# Reshaping a minibinder against a DJ-1/PfpI domain

The surface this binder covers is the exposed side of one helix, together with neighbouring loops, on a DJ-1/PfpI domain-containing protein. Lysines, glutamates and an arginine give the patch plenty of charge, while alanines leave part of it low and flat. The binder is a 69-residue minibinder with two helices, the first of which lies along the patch.

Target sequence: MVPIANGTEEIEAVCIIDTLRRGGVEVTVASVEPQKLVVCSRKTKIEADHLLADVHQENFDVVVLPGGMPGAERLRDSEPLKKLLHRQAAEKRHYAAICAAPAVVLEHHGLMQGHAGTAYPGHSAKLHDQSKVEDRVVVSENVITSRGPGTALEFSLKLIEVLVSRQKAEEVQKGMLVPSF

Starting binder sequence: SEFLRQLRLLGNRMNHVIEYTRMEIEEAREKGLGEEEYERIKREFDEMVERLKKDLAQIIEDHERELAQ

Structure prediction before any mutation:
Amino acid sequence: MVPIANGTEEIEAVCIIDTLRRGGVEVTVASVEPQKLVVCSRKTKIEADHLLADVHQENFDVVVLPGGMPGAERLRDSEPLKKLLHRQAAEKRHYAAICAAPAVVLEHHGLMQGHAGTAYPGHSAKLHDQSKVEDRVVVSENVITSRGPGTALEFSLKLIEVLVSRQKAEEVQKGMLVPSF
Amino acid sequence: SEFLRQLRLLGNRMNHVIEYTRMEIEEAREKGLGEEEYERIKREFDEMVERLKKDLAQIIEDHERELAQ
């Protein structure tokens, strides 16, 4: 599941969606808005597969939050998304966030409790655990975080590694011409 | 210790179950659960949550004291 909103960071959203699909992951793109069409932070228009309100009760192996402002705030304020994220945590299923979202959404809702993480510079100061805030990608059990558009490929490849395998992640990395990190 | 670490992780998951359940109760009210029934269910749930959090905190504190001896 990749939720999107008006003001979502389109580099991060599209990179996550495209890279995970290359890894063989079935990706549902869901709008937190009343409509499927969202206008991203740099005005790219993306039409989601579903409204989040219609699919948030389904089970997902991972929920992956793109950043962007005001996109992260709109994700934070979505009651269906908040409910889905707490269910992910309660069932020890994966949830992940990049850029502003680790702080604006996950930390805000207590979903970083007991986990180290990272976020976009400035937002990272809001995380309660500061031990890994300068790392490009942080894996803390079922919670995976990253910093911004420039780490979105690394973040997405790490998600493939966790969800599928290291071998699949390496195949996708090579096929996308992504250098070693 | 590993026991205390696992106990704290369980506490975190318990908090997420609690939050999810509160959201279910609010949705039931919005979907037509009677106001008197809602207030009773919410009160009983909040009382149970308070007891559970207190008991878990006590267990963690007691084991921390034992390890410090």

Every structure and binding change here is a computer prediction, not an experimental observation. Each design makes one or two replacements in the working design, meaning the best binder so far, and is compared with it.

## 1. What does Y20Q do to the binder's predicted affinity?

It lowers it. Tyr20, in the binder's first helix, rests against the target's Lys83 and Arg87. With glutamine there, the binder cannot be placed reliably on the target. A broad aromatic ring suits the long stems of lysine and arginine, and glutamine probably offers them too little surface. Tyrosine stays.

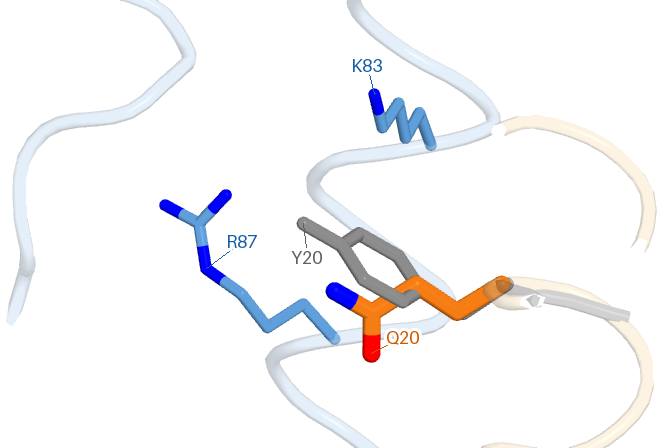
Y20Q overlaid on the earlier pose, with the old side chain in gray, the new one in orange and the target's Lys83 and Arg87 in blue. Dashes in these pictures mark polar contacts in a single prediction; the text goes by what most predictions agree on, which may be fewer bonds.

## 2. Is E19N predicted to bind better or worse than the working design?

Worse. The binder's Glu19, also in the first helix, forms a salt bridge with the target's Lys82 and leans on His86. The variant yields no dependable pose. Asparagine is shorter and uncharged, so the lost charge pairing is a likely cause, and glutamate is kept.

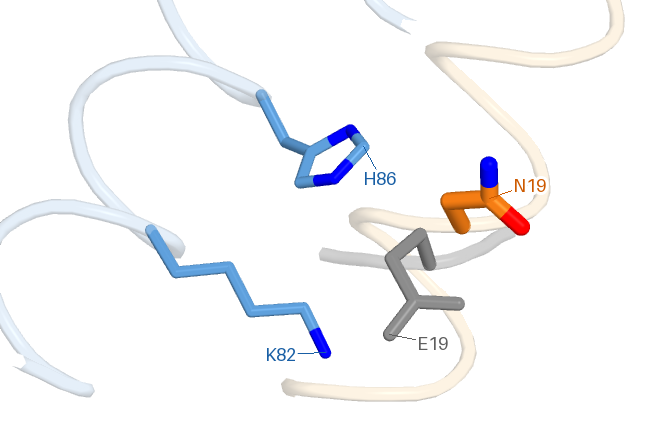
E19N beside the target's Lys82 and His86.

## 3. Is R22Q/H63E a gain or a loss for modelled binding?

Seemingly a gain. Position 22 lies in the binder's first helix and position 63 in its second, and neither keeps in contact with the target before or after, so contacts do not explain the result. The pair makes the binder more negative, which might suit the lysines and arginine of the patch, but neither replacement can be credited alone. Both enter the working design.

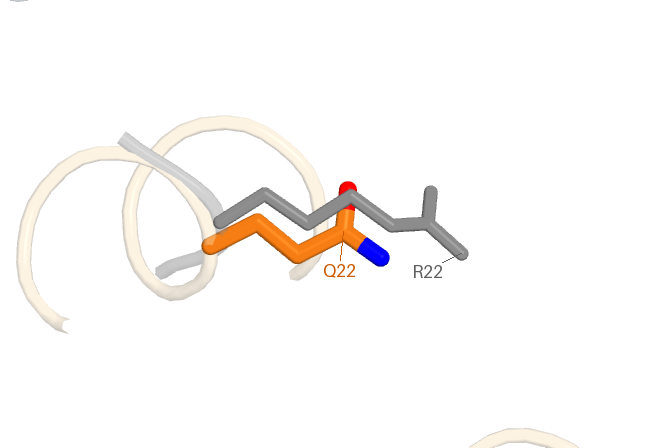
R22Q, with no target residue near enough to be drawn.

## 4. How does V17A affect computed affinity?

It raises it greatly. The binder's Val17 sits against the target's Ala90, which the new alanine only grazes. Elsewhere, the binder's Leu9 gains packing against the target's Glu141, and its His16 against the target's His86. Trimming the branched side chain may let the first helix settle more snugly, and alanine also favors helix formation. V17A is carried forward.

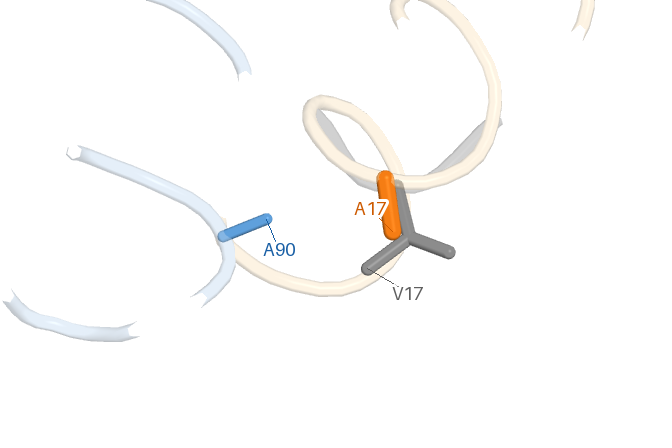
V17A opposite the target's Ala90.

## 5. Is R13K/M23A expected to bind better or worse than the working design?

Far worse. In the binder's first helix, Arg13 hydrogen-bonds to the backbone of the target's Ala90 and lies against Lys92, while Met23 covers the target's Lys82 and Lys83. The variant has no trustworthy pose. Lysine keeps the positive charge with a different tip, and alanine removes most of a flexible, nonpolar side chain. Either could be responsible, and both are dropped.

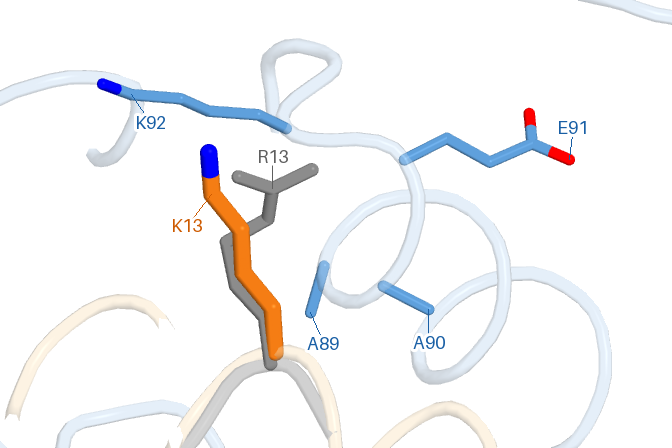
R13K overlaid on the earlier pose, near the target's Ala89, Ala90, Glu91 and Lys92.

## 6. Does Y20R come out as a gain or a loss in predicted binding?

A large loss, it seems. The binder again gives up the ring that lies on the target's Lys83 and Arg87, and no convincing complex emerges. Arginine is long enough to reach them, but it brings positive charge to two positive neighbours, so repulsion plausibly adds to the lost packing. Tyr20 remains.

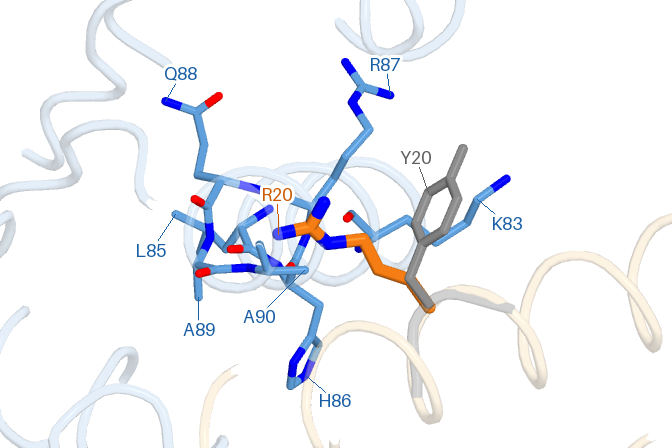
Y20R overlaid on the earlier pose, by the target's Lys83, His86 and Arg87.

## 7. What does R13N do to modelled affinity?

It raises it. The binder loses Arg13's hydrogen bond to the backbone of the target's Ala90, and asparagine merely brushes Ala89, Ala90 and Lys92. Yet packing appears elsewhere: the binder's Leu9 meets the target's His115, Met23 meets His86, and Arg51 meets Glu91.

A shorter, neutral side chain may ease crowding and remove repulsion from the target's Lys92, which would be worth more than the hydrogen bond. R13N joins the working design.

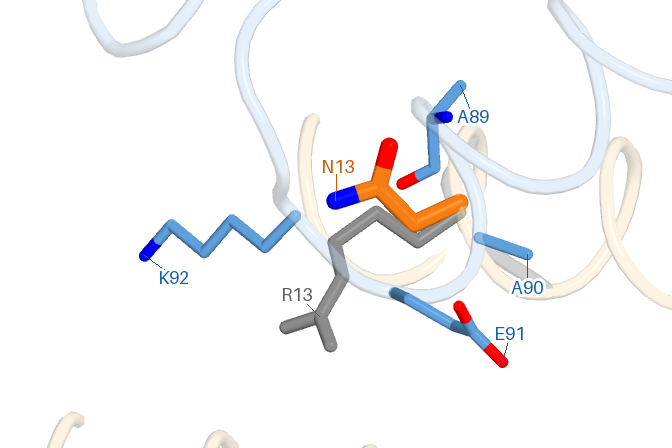
R13N near the target's Ala89, Ala90, Glu91 and Lys92.

## 8. Is L9F/A17L predicted to bind better or worse than the working design?

Worse. The binder's Leu9 nestles against the target's Gly114, His115 and Glu141. Phenylalanine keeps the latter two and reaches Lys92 and Asn142, but leaves Gly114. At binder position 17, leucine touches the target's Ala90 as lightly as alanine does.

The binder also loses Gln6's hydrogen bond to the target's Glu141 and Arg51's packing on Glu91, although its Glu2 moves clear of Glu141's like charge. Extra bulk at either position may shift the binder, and neither replacement is kept.

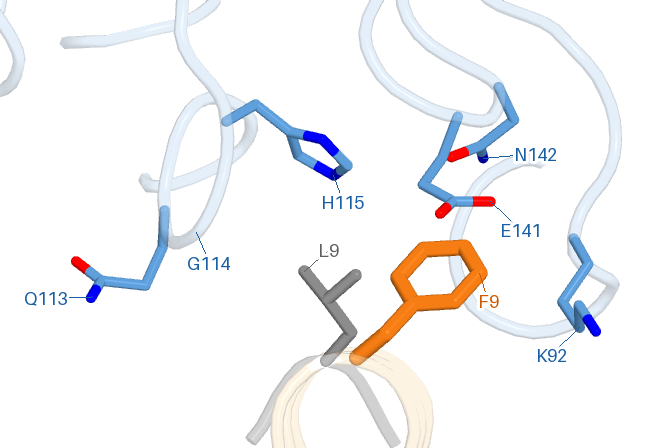
L9F among the target's Lys92, Gly114, His115, Glu141 and Asn142.

## 9. Is R51H a gain or a loss for computed binding?

Seemingly neither; it is a wash. Arg51, in the binder's second helix, both packs against the target's Glu91 and forms a salt bridge with it. Histidine keeps only the packing, which suggests that this charge pair contributes little. The working design retains arginine.

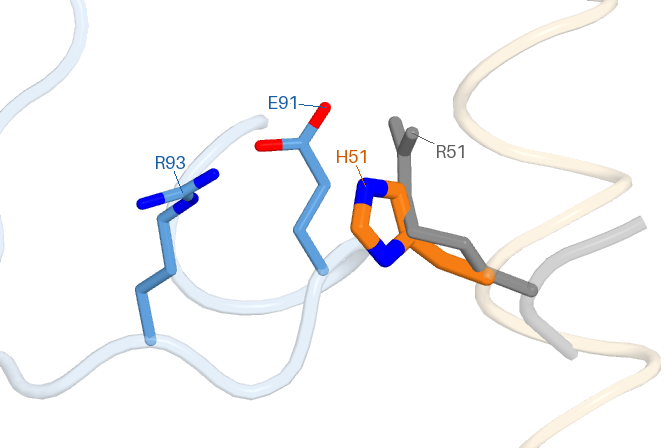
R51H beside the target's Glu91 and Arg93.

## 10. How does R5E change the expected affinity?

It lowers it sharply. Arg5, near the start of the binder's first helix, forms a salt bridge with the target's Glu141. After the charge reversal, no reliable pose is found. Attraction presumably turns into repulsion, with the binder's Glu2 already adding negative charge nearby. Arg5 stays.

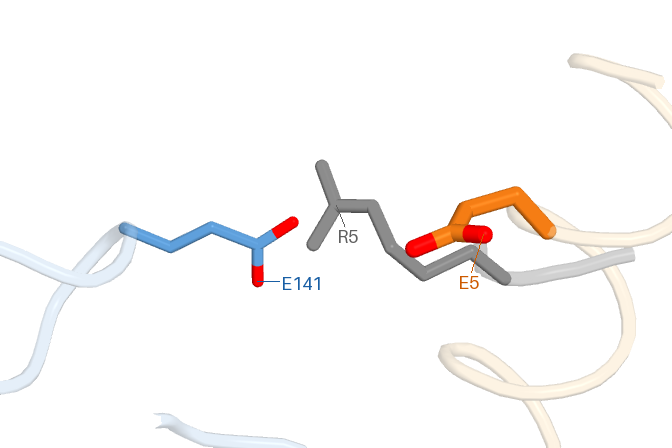
R5E facing the target's Glu141.

## 11. Is Y20Q predicted to bind better or worse than the present working design?

Far worse. The binder's Tyr20 now hydrogen-bonds to the target's Arg87 as well as packing on it and Lys83. Glutamine once more leaves the binder's placement uncertain. It can form hydrogen bonds too, so the missing ring is the likelier problem, and the improvements elsewhere do not make up for it. Tyrosine is kept.

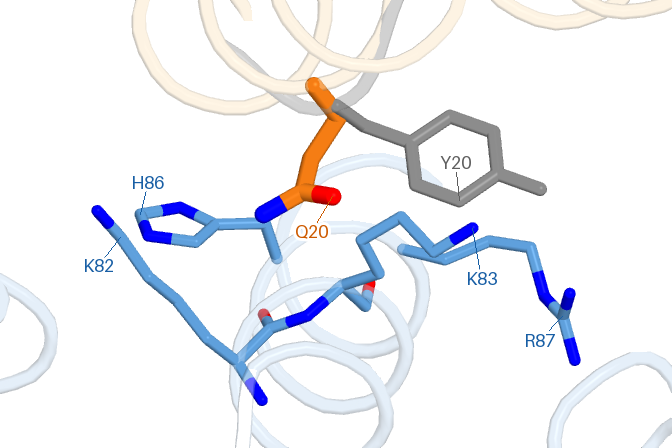
Y20Q overlaid on the earlier pose, alongside the target's Lys82, Lys83, His86 and Arg87.

## 12. Does L9H/H16F amount to a gain or a loss in modelled binding?

Apparently a heavy loss. The binder's His16 sits mid-interface, hydrogen-bonded to the target's His86 and packed against it, Ala89, Ala90 and Leu111. Phenylalanine is larger and cannot make that bond. At binder position 9, histidine puts a polar ring where leucine fits against the target's Gly114, His115 and Glu141. The variant has no credible pose, and the blame cannot be divided. Both replacements are set aside.

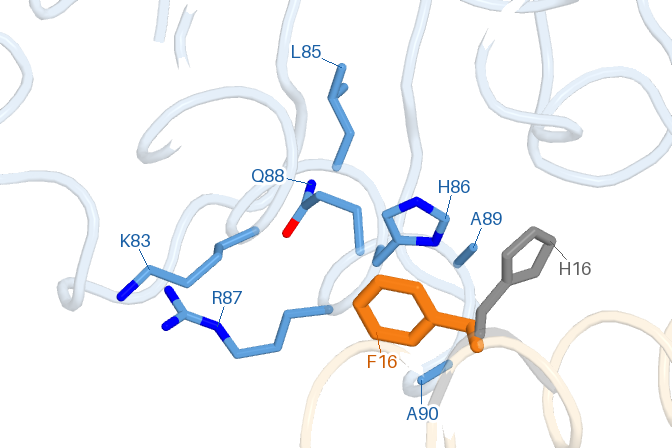
H16F overlaid on the earlier pose, near the target's His86, Ala89 and Ala90.

## 13. What does N12I do to predicted affinity?

It lowers it greatly. Asn12, in the binder's first helix, lies against the target's Gln113 and hydrogen-bonds to its backbone. With isoleucine, the binder finds no well-defined position. A branched, nonpolar side chain probably leaves that backbone group covered but without a partner. Asparagine stays.

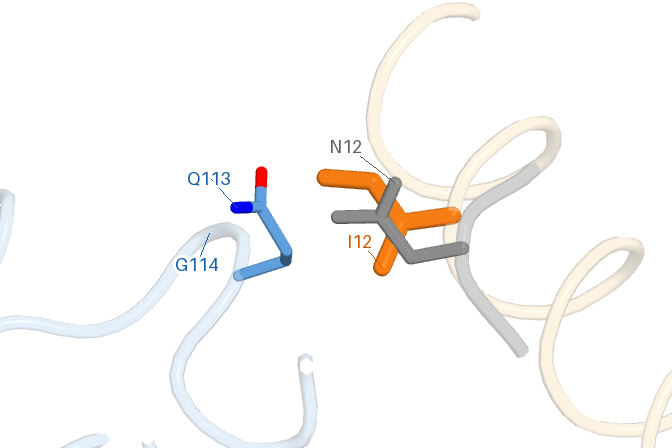
N12I beside the target's Gln113 and Gly114.

## 14. Is E44D expected to bind better or worse than the working design?

They are comparable. Glu44, in the binder's second helix, only skims the target's Arg87. The shorter aspartate keeps the charge but has no lasting contact, so that light touch seems dispensable. The working design is unchanged.

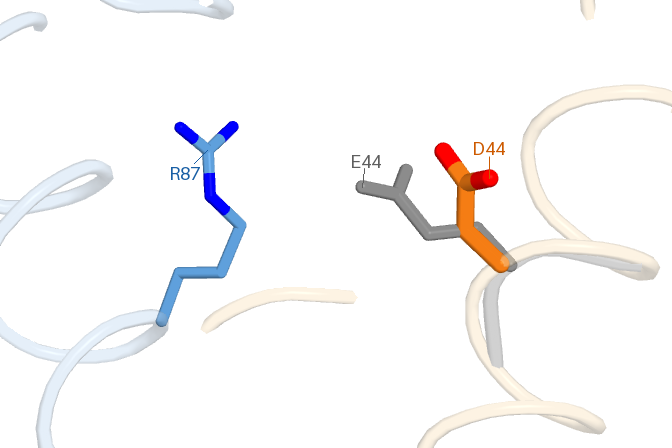
E44D near the target's Arg87.

## 15. Is N12I/R51H a gain or a loss for computed binding?

Seemingly a large loss. The replacements remove the side chains that hydrogen-bond to the target's Gln113 backbone and form the salt bridge with its Glu91, and no dependable pose results. Each has been tried alone on this working design: R51H changes little, whereas N12I is very damaging. Isoleucine is therefore the likely cause. Neither is adopted.

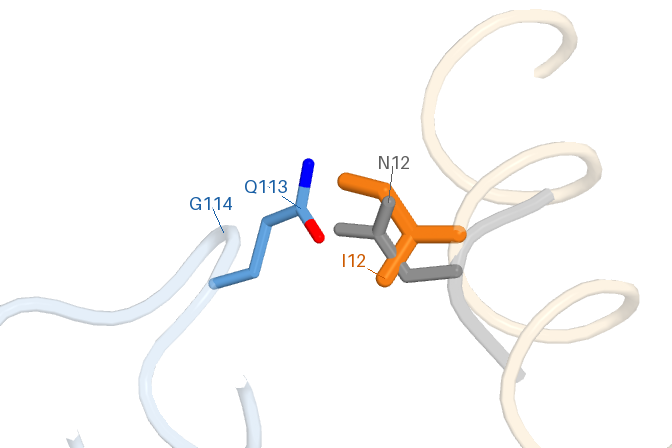
N12I with the target's Gln113 and Gly114.

## 16. What does G34P do to modelled affinity?

Nothing meaningful; it holds steady. Binder position 34 lies in the loop between the helices, and neither residue makes sustained contact with the target. Proline restricts the backbone far more than glycine, but the turn appears to tolerate it. With nothing gained, glycine stays.

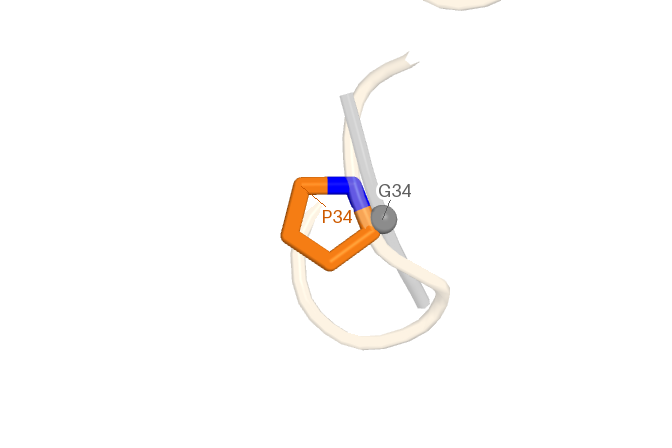
G34P, with no target residue close enough to appear.

## 17. Is N13R/H16Y predicted to bind better or worse than the working design?

Far worse. Back at binder position 13, arginine regains its hydrogen bond to the target's Ala90 backbone and its packing on Lys92. Tyr16 keeps histidine's packing partners, but trades the hydrogen bond to the target's His86 for one to the backbone of Gly110, which it also packs against.

The binder's Glu19 now hydrogen-bonds to His86 and loses its salt bridge with Lys82. Its Leu9 leaves the target's His115, and its Glu2 moves away from Glu141. The larger side chains may displace the helix. Design 7 already favors asparagine over arginine, but tyrosine's share of the loss is unknown. Both are discarded.

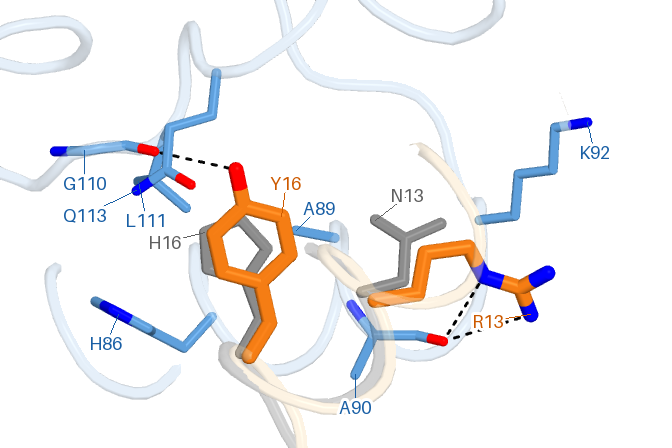
H16Y/N13R among the target's His86, Ala89, Ala90, Lys92, Gly110 and Leu111.

## 18. Does L9Y/E24Q bring a gain or a loss in predicted binding?

A loss, it appears. Tyrosine at binder position 9 keeps the target's His115 and Glu141, reaches Lys92 and hydrogen-bonds to Asn142, but gives up Gly114. Further along the first helix, Gln24 only brushes the target's Lys83, where glutamate forms a salt bridge.

The binder's Tyr20 gains packing on the target's His86, and its Asp55 on Lys92. Its Arg51 stops packing on Glu91, and its Glu2 draws away from Glu141. The lost salt bridge, the bulkier ring or both may outweigh the additions. Neither replacement is kept.

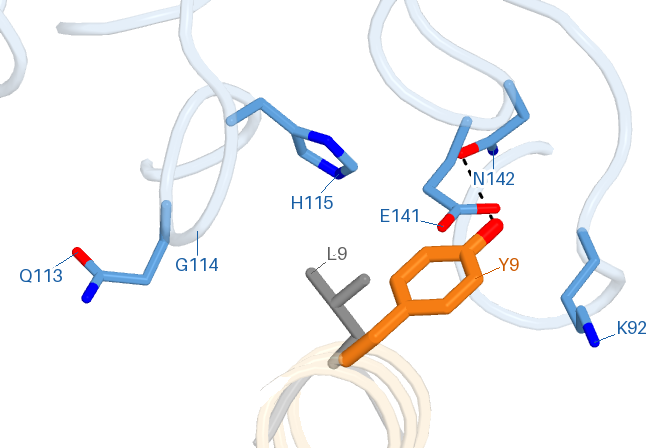
L9Y among the target's Lys92, Gly114, His115, Glu141 and Asn142.

## What does this target want from a binder?

The best design overall is design 7, which carries R13N/V17A/R22Q/H63E. It is predicted to bind far better than the starting binder, with a confidently modelled interface.

Final binder sequence: SEFLRQLRLLGNNMNHAIEYTQMEIEEAREKGLGEEEYERIKREFDEMVERLKKDLAQIIEDEERELAQ

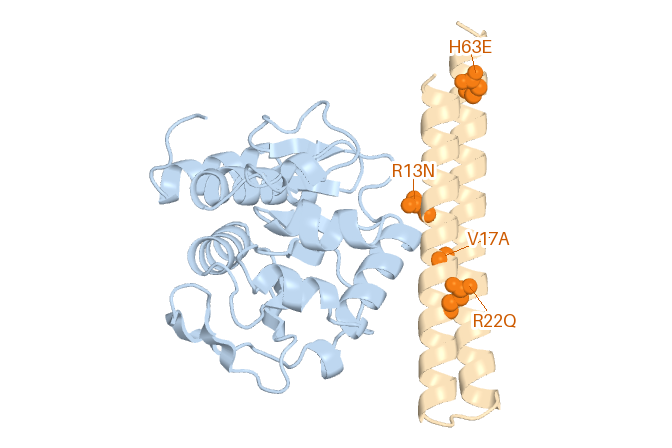
The final complex, with the target in pale blue, the binder in pale orange and the side chains that differ from the start as orange spheres.

The predictions favor an interface carried by the binder's first helix. Single replacements support a positive Arg5 facing the target's Glu141, a polar Asn12 at the Gln113 backbone, a negative Glu19 beside Lys82, and an aromatic Tyr20 across Lys83 and Arg87. They also favor small side chains near the target's Ala90: asparagine at binder position 13 and alanine at 17.

The binder's Leu9 against the target's loops, His16 at His86, Met23 over Lys82 and Lys83, and Glu24 paired with Lys83 also look worth keeping, though each is changed only in a double replacement. Gln22 and Glu63 are favored as a pair, while binder positions 34, 44 and 51 tolerate the replacements tried.

The predictions argue against reversing the charge at binder position 5, removing it at 19, making 12 nonpolar or giving up the ring at 20. Less certainly, they discourage rings at 9 and larger rings at 16. New contacts from a bigger side chain are a poor guide here: the predicted gains at the interface come from smaller residues that seem to let their neighbours fit more closely.